# A minibinder at the strand edge of Immunity protein 50

The target was Immunity protein 50 of a polymorphic toxin system from Bacteroidota, possibly a single domain of it: MNEQVIGSINALLQRHQWCDFEIIEMKEDLRVGARTSFNPDYDFTIVFKSVFFVQCLSKWKTDTSVQAFSIPETAERKTINIQYGIEQGYTLFKIQPEDLNAPIYISSKHIILYQVTPAAQHNST

The starting binder had 76 residues: SLNIPGYIEVGLEVTDDGKIRFSMARPSLEDVDEAIKIIRERAEEVLNKEQLKELDKALKEHKKSDKKEFIVDFPN

Backbone model:
Amino acid sequence: MNEQVIGSINALLQRHQWCDFEIIEMKEDLRVGARTSFNPDYDFTIVFKSVFFVQCLSKWKTDTSVQAFSIPETAERKTINIQYGIEQGYTLFKIQPEDLNAPIYISSKHIILYQVTPAAQHNST
Amino acid sequence: SLNIPGYIEVGLEVTDDGKIRFSMARPSLEDVDEAIKIIRERAEEVLNKEQLKELDKALKEHKKSDKKEFIVDFPN
Repeated sequence: MNEQVIGSINALLQRHQWCDFEIIEMKEDLRVGARTSFNPDYDFTIVFKSVFFVQCLSKWKTDTSVQAFSIPETAERKTINIQYGIEQGYTLFKIQPEDLNAPIYISSKHIILYQVTPAAQHNST
Repeated sequence: SLNIPGYIEVGLEVTDDGKIRFSMARPSLEDVDEAIKIIRERAEEVLNKEQLKELDKALKEHKKSDKKEFIVDFPN
């Protein structure tokens, strides 16, 4: 389920020396953009669909050598869900920023990984 | 979220009913081979052999179409 998308995100991060994230947009969904170079375009985006709870930095750095994205274990998940009144049917996602103690928590219905690349027969426009 | 001009976008998600969804959009029909390569790389990480065979069939049929967008769901 969502674990497979989380695994793909972590695998994609591990292919890069560094990755900087920022919030693009927060409405019904939370959109997060990722850069792995100095190119201003995002290399991938992550969308948390039907977001219920957000405790997140607007920008953060990631240690790409670790499993930065995870779904918390049952005890941690229950503690956060009870503390913030998170309804059943949401998944709690955890993101560990580089060089910070406090994790990011996001609760949503699901998560989407979008991988973005310039079209081959056109130079990036 | 398929709204970046000049870019191929490949999406991987879990749907409300627990299926694995692959999606793709591209700016022109001529981008299809590169888009197929990207979606296939993502799919190999999560799909079994039978599902990959089904994906390859769906991608082949998509390549024959004049559509710039593709969506397919698999049981998780």

The site centered on the target's strand from His110 to Pro118, which paired with the binder's first strand through backbone hydrogen bonds. The binder's first helix lay alongside, reaching target Gln4, Ser8 and Arg15. Nothing was measured in a laboratory: all structures and outcomes were computed. Each variant was compared with the parent sequence, the best design up to that point, and all mutations were in the binder.

## The paired strand and its neighbors

The predicted effect of p.Ser1Phe with p.Ile8Tyr on binding was detrimental. Ser1 had only grazed target Tyr114, whereas Ile8 had paired with target Thr117 and packed against target Ala119. The variant could not be placed reliably, but losing a β-branched residue may have weakened the strand.

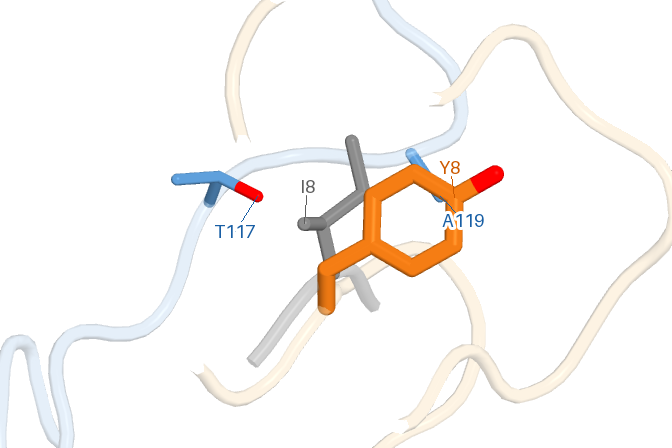
The p.Ile8Tyr mutation beside target Thr117 and Ala119, with the old side chain gray, the new one orange and target residues blue. Dashes in these pictures mark polar contacts in a single prediction; only those that persist from model to model count as bonds in the text.

If p.Glu9Lys, p.Val10Ala and p.Asp31Asn were made, binding would probably be compromised. Glu9 had rested on target Tyr114 and Val116, Val10 had paired with target Gln115, and Asp31 had brushed target Ala119 and Ala120. No dependable pose emerged, though alanine's low strand propensity offered one possible cause.

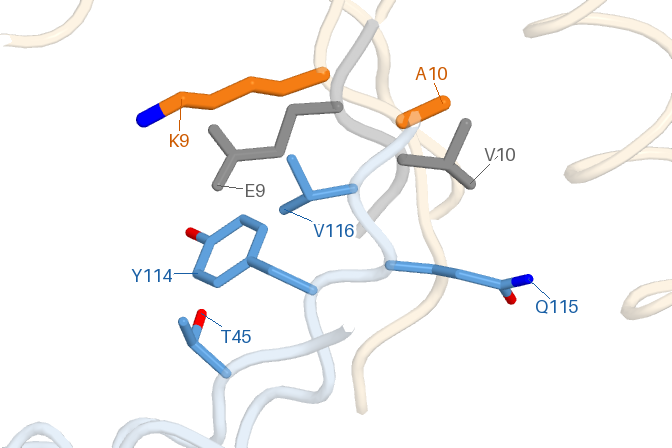
The p.Glu9Lys and p.Val10Ala mutations, laid onto the parent's pose, near target Tyr114, Gln115 and Val116.

Combining p.Asp16Phe and p.Ile38Glu gave a worse predicted binder. Phenylalanine could not reproduce the Asp16 side chain's hydrogen bonding near target His110, and glutamate put a charge where Ile38 had packed on target Thr117. Either might have explained the uncertain placement.

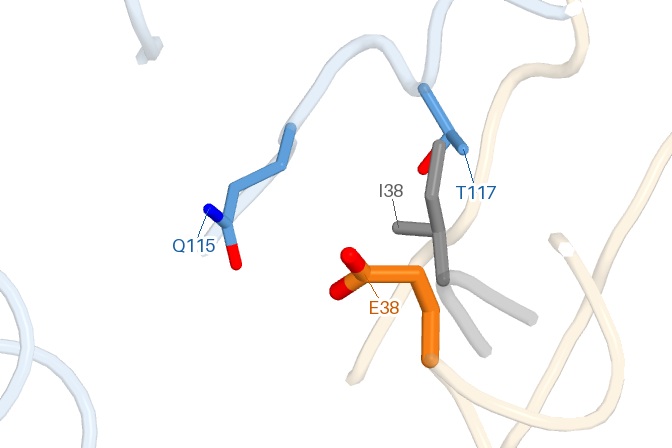
The p.Ile38Glu mutation near target Gln115 and Thr117.

The p.Leu12His and p.Ser28Asn changes seemed to hurt modelled binding. Leu12 had paired with target Leu113 and packed on target Val5, while Ser28 had scarcely reached target His122. The pose was unresolved, but a polar ring plausibly suited the greasy surroundings of position 12 poorly.

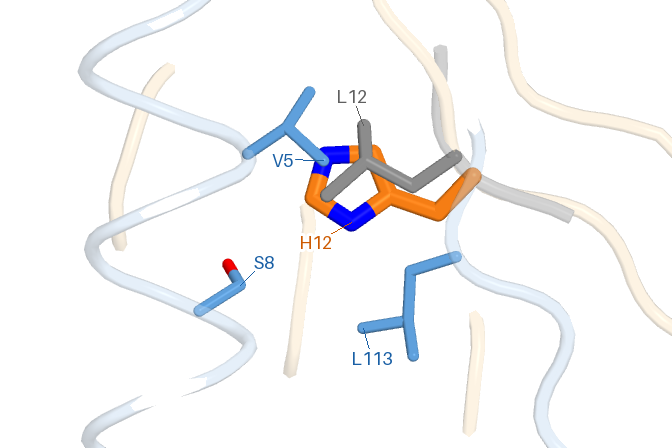
The p.Leu12His mutation, laid onto the parent's pose, near target Val5, Ser8 and Leu113.

## The helix face and the strand beside it

With p.Arg26Tyr, p.Glu30Gln and p.Arg42Met, the binder's predicted hold tightened greatly. Arg42 had hydrogen-bonded to target Gln115 but sat near the like charge of target Arg15. Met42 packed on target Leu113 and Gln115, presumably relieving that repulsion. Gln30 settled against target Ala120, and position 26 made no steady contact before or after. Binder Asp31 gained contacts with target Ala119 and Ala120, while binder Glu45 lost its bond to target Ser8. All three mutations entered the parent sequence, their contributions unseparated.

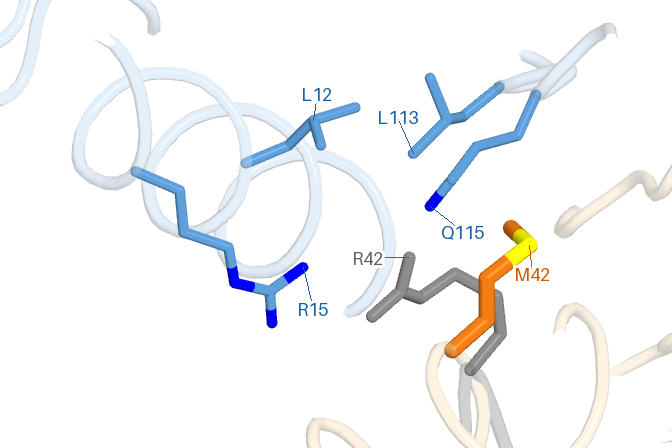
The p.Arg42Met mutation among target Leu12, Arg15, Leu113 and Gln115.

The computed effect of p.Tyr7Gly with p.Glu45Gln was severely detrimental. Tyr7 had hydrogen-bonded to target Asp41 and His122 and covered target Thr117 and Pro118, while Glu45 had formed a salt bridge with target Arg15. Removing both the ring and the charge left no credible pose.

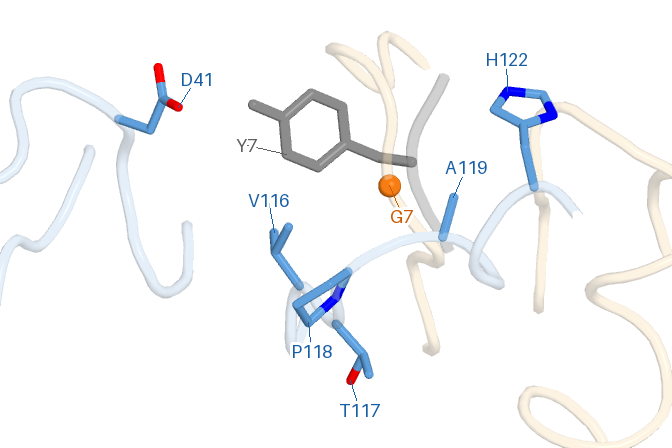
The p.Tyr7Gly mutation near target Asp41, Thr117, Pro118 and His122.

If p.Ile8Tyr, p.Leu12Arg and p.Asp31Val were made, binding would probably be badly compromised. Ile8 and Leu12 had combined strand pairing with packing, and Asp31 had hydrogen-bonded to the backbone of target Ala120, which a valine side chain cannot do. The complex was too uncertain to apportion blame.

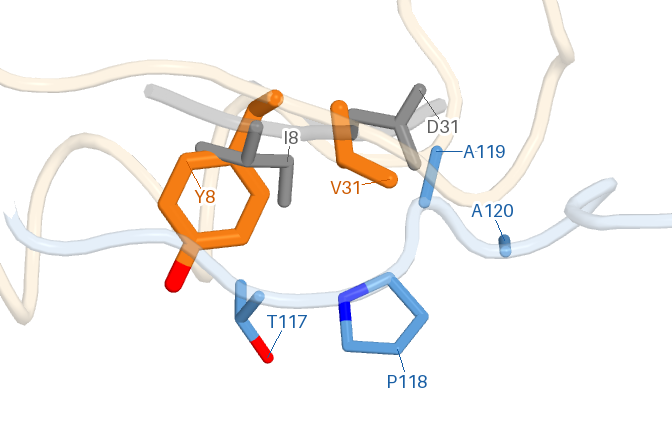
The p.Ile8Tyr and p.Asp31Val mutations, laid onto the parent's pose, near target Thr117, Ala119 and Ala120.

Pairing p.Leu12Arg with p.Val46Leu gave a much worse predicted binder, without a settled pose. Val46 had packed on target Gln4, and Leu12 on target Val5. Like histidine earlier, arginine may have been too polar for position 12, although neither was tested alone.

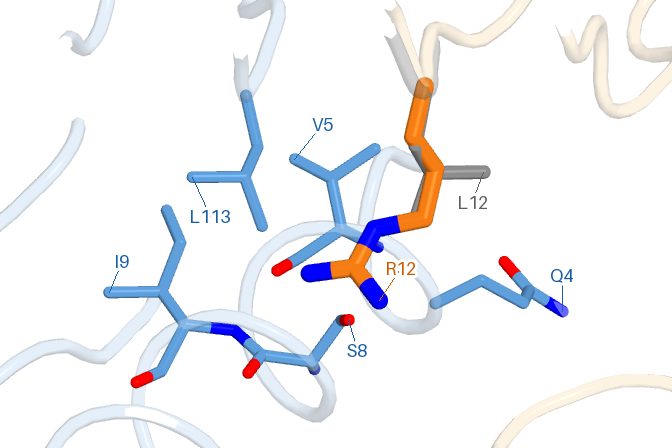
The p.Leu12Arg mutation, laid onto the parent's pose, near target Val5, Ile9 and Leu113.

The p.Tyr26Phe and p.Met42Arg changes seemed to hurt modelled binding greatly, and no trustworthy pose remained. Tyr26 had lacked steady target contact, so the likelier cause was exchanging the packing of Met42 for a positive charge near target Arg15.

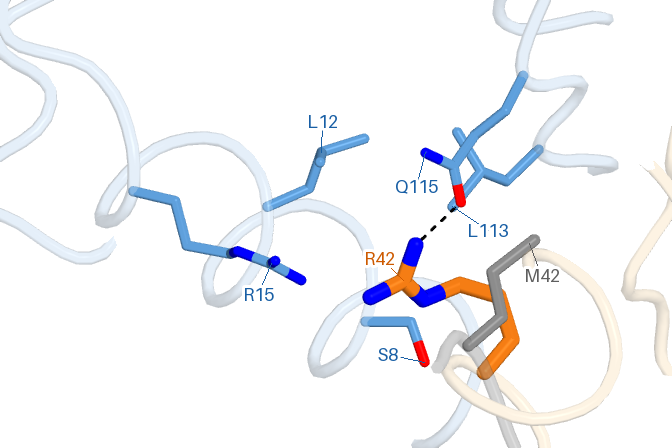
The p.Met42Arg mutation near target Arg15, Leu113 and Gln115.

## The chain ends and the strand's side chains

With p.Asn3Leu and p.Asn76Gln, the predicted hold tightened. Asn3 had hardly reached target Arg31, whereas Leu3 packed on both that residue and target Tyr114. This nonpolar contact may have outweighed the hydrogen bond to target Gln4 lost at position 76, and the packing lost by binder Leu12 and Ile38. Both mutations were carried forward.

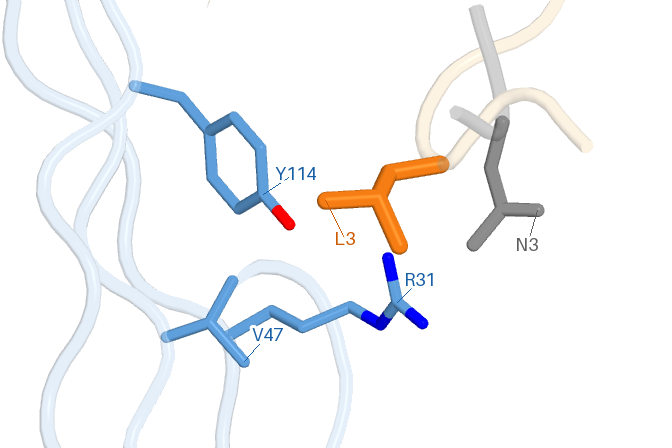
The p.Asn3Leu mutation near target Arg31, Val47 and Tyr114.

The predicted effect of p.Gly6Lys, p.Glu13Leu and p.Gln30Asn was strongly detrimental. Lys6 kept the backbone bond to target Ala119, and Leu13 still packed on target Ile112, but the shorter Asn30 lost the contact Gln30 had made with target Gln121. Binder Ile8 and Ile38 also stopped packing on target Thr117, suggesting that this end had loosened.

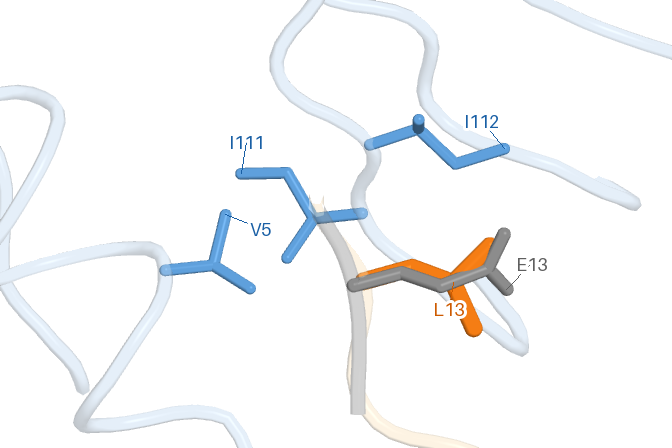
The p.Glu13Leu mutation near target Val5, Ile111 and Ile112.

If p.Leu3Phe, p.Glu9Ala and p.Val10Ala were made, binding would probably be heavily compromised. The pose shifted: Ala10 paired with target Ile111 and Leu113 instead of Gln115, and position 9 moved from target Val116 to Val5. Phe3 left target Arg31 and Tyr114. The larger strand side chains may have helped set the register.

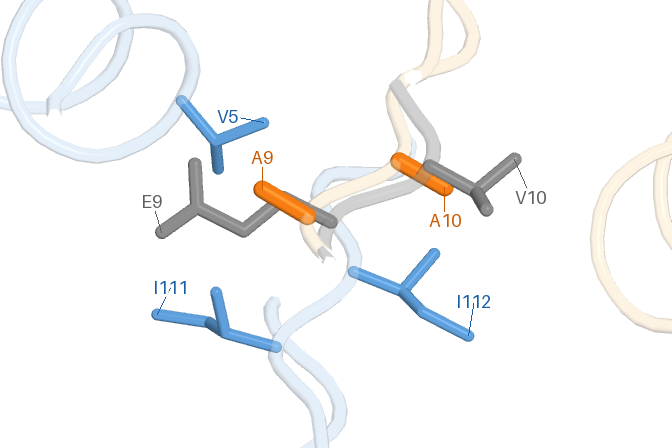
The p.Val10Ala and p.Glu9Ala mutations, with the parent laid onto the new pose, near target Val5, Ile111 and Ile112.

Introducing p.Leu3Tyr and p.Ile8His gave a far worse predicted binder. Tyr3 traded leucine's packing for a hydrogen bond to target Arg31. His8 stayed paired with target Thr117 but packed on target Ala120 instead of Thr117 and Ala119. In the shifted pose, binder Gly6 lost target Ala119 and binder Tyr7 lost target Asp41, suggesting that the rings fitted poorly.

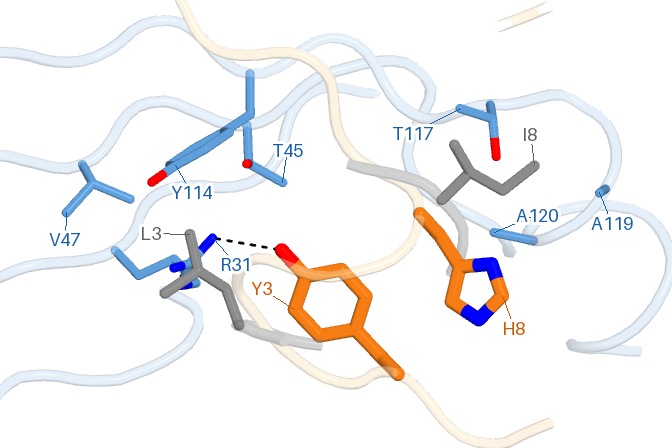
The p.Ile8His and p.Leu3Tyr mutations near target Arg31, Tyr114, Thr117 and Ala120.

The p.Gly11Ala and p.Glu45Gln changes seemed to hurt modelled binding considerably. The added methyl at position 11 packed on target Tyr114, which glycine had only skimmed, but neutral Gln45 gave up the salt bridge to target Arg15. That loss was a plausible cause, though crowding at position 11 was not excluded.

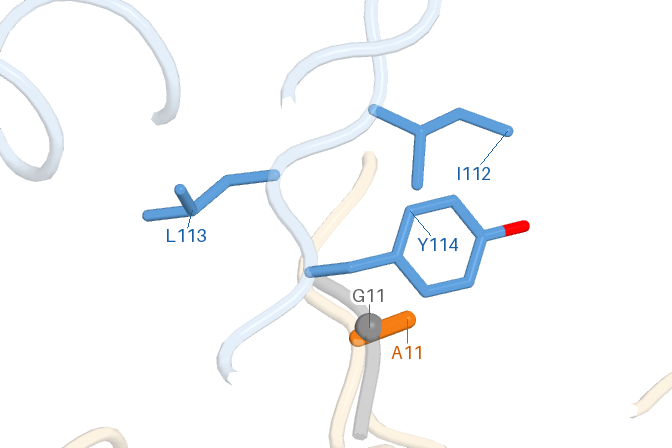
The p.Gly11Ala mutation against target Ile112, Leu113 and Tyr114.

## Around target Asp41 and Tyr42

With p.Tyr7Trp and p.Glu13Arg, the predicted hold loosened. Trp7 covered the same target residues as tyrosine but lacked its hydrogen bond to target Asp41, hinting that the hydroxyl mattered. Arg13 kept the packing on target Ile112 despite reversing the charge, and binder Ile38 lost target Thr117.

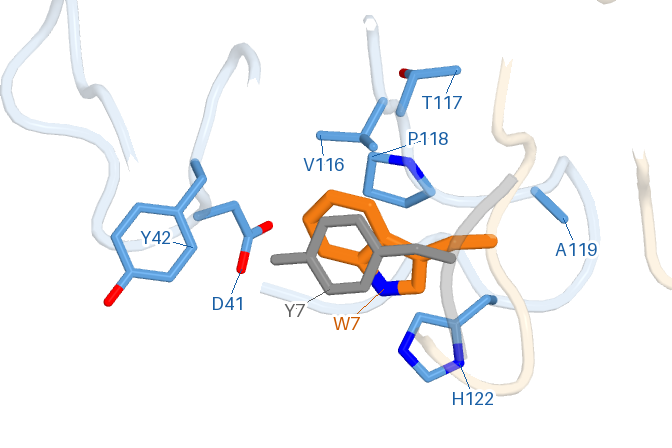
The p.Tyr7Trp mutation near target Asp41, Val116, Thr117 and Pro118.

The computed effect of p.Ile4Met with p.Ile36Met was favorable. Ile4 had merely brushed target Tyr42 and Thr45, whereas the longer, flexible Met4 packed on that tyrosine's side of the site, contacting Tyr42. Position 36 had no steady target contact either way, making Met4 the likelier contributor. Both joined the parent sequence.

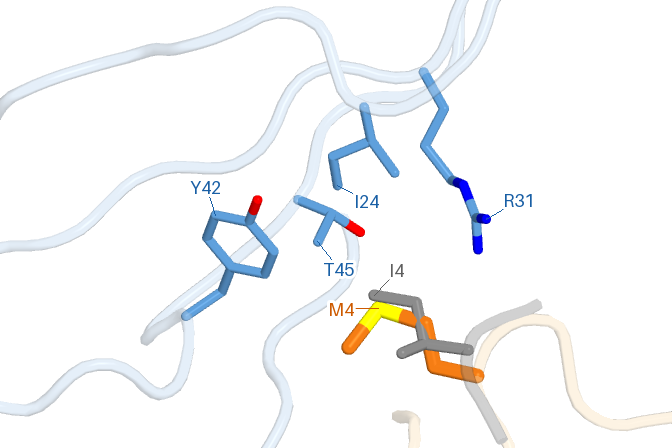
The p.Ile4Met mutation near target Arg31, Tyr42 and Thr45.

If p.Tyr7Val and p.Glu13Phe were made, binding would probably be severely compromised. Phe13 still packed on target Ile112, but Val7 lost target Asp41 and only grazed target Thr117, Pro118 and Ala119. Valine was apparently too short to replace the tyrosine.

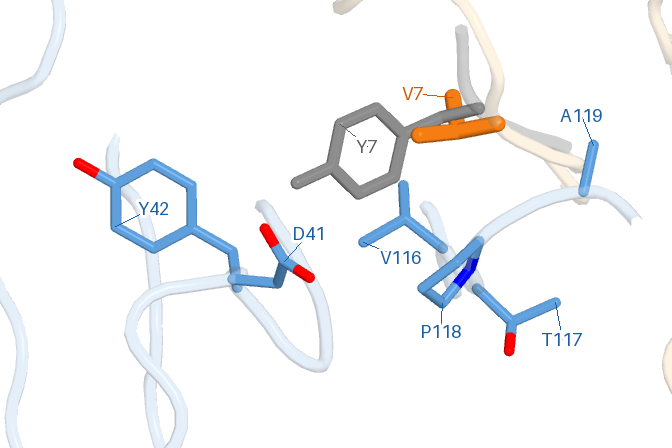
The p.Tyr7Val mutation near target Asp41, Thr117, Pro118 and Ala119.

## What the target wanted

The best design carried p.Asn3Leu, p.Ile4Met, p.Arg26Tyr, p.Glu30Gln, p.Ile36Met, p.Arg42Met and p.Asn76Gln, and was predicted to bind far better than the start, with a confidently modelled interface: SLLMPGYIEVGLEVTDDGKIRFSMAYPSLQDVDEAMKIIREMAEEVLNKEQLKELDKALKEHKKSDKKEFIVDFPQ

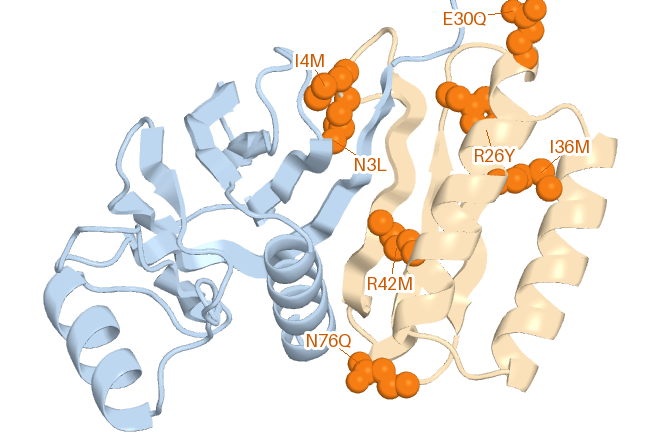
The final complex, with the target pale blue, the binder pale orange and side chains that differ from the start as orange spheres.

The predictions favored a strand whose Gly6, Ile8, Val10 and Leu12 paired with target Ala119, Thr117, Gln115 and Leu113, with branched aliphatic side chains at 8, 10 and 12. Binder Tyr7 supplied both a ring for target Pro118 and a hydroxyl for target Asp41. Flexible nonpolar residues at 3 and 4 reached target Tyr114 and Tyr42. On the helix, the favored residues were Gln30 and Asp31 for hydrogen bonds to the target's tail, nonpolar Ile38 and Met42 over its strand, and acidic Glu45 opposite target Arg15.

Because mutations always came in groups, each preference remained an inference. The predictions argued against a positive charge at binder position 42, neutralizing Glu45, replacing Tyr7 or Glu13, rings at 3 or 8, alanine at 10, and polar side chains at 12.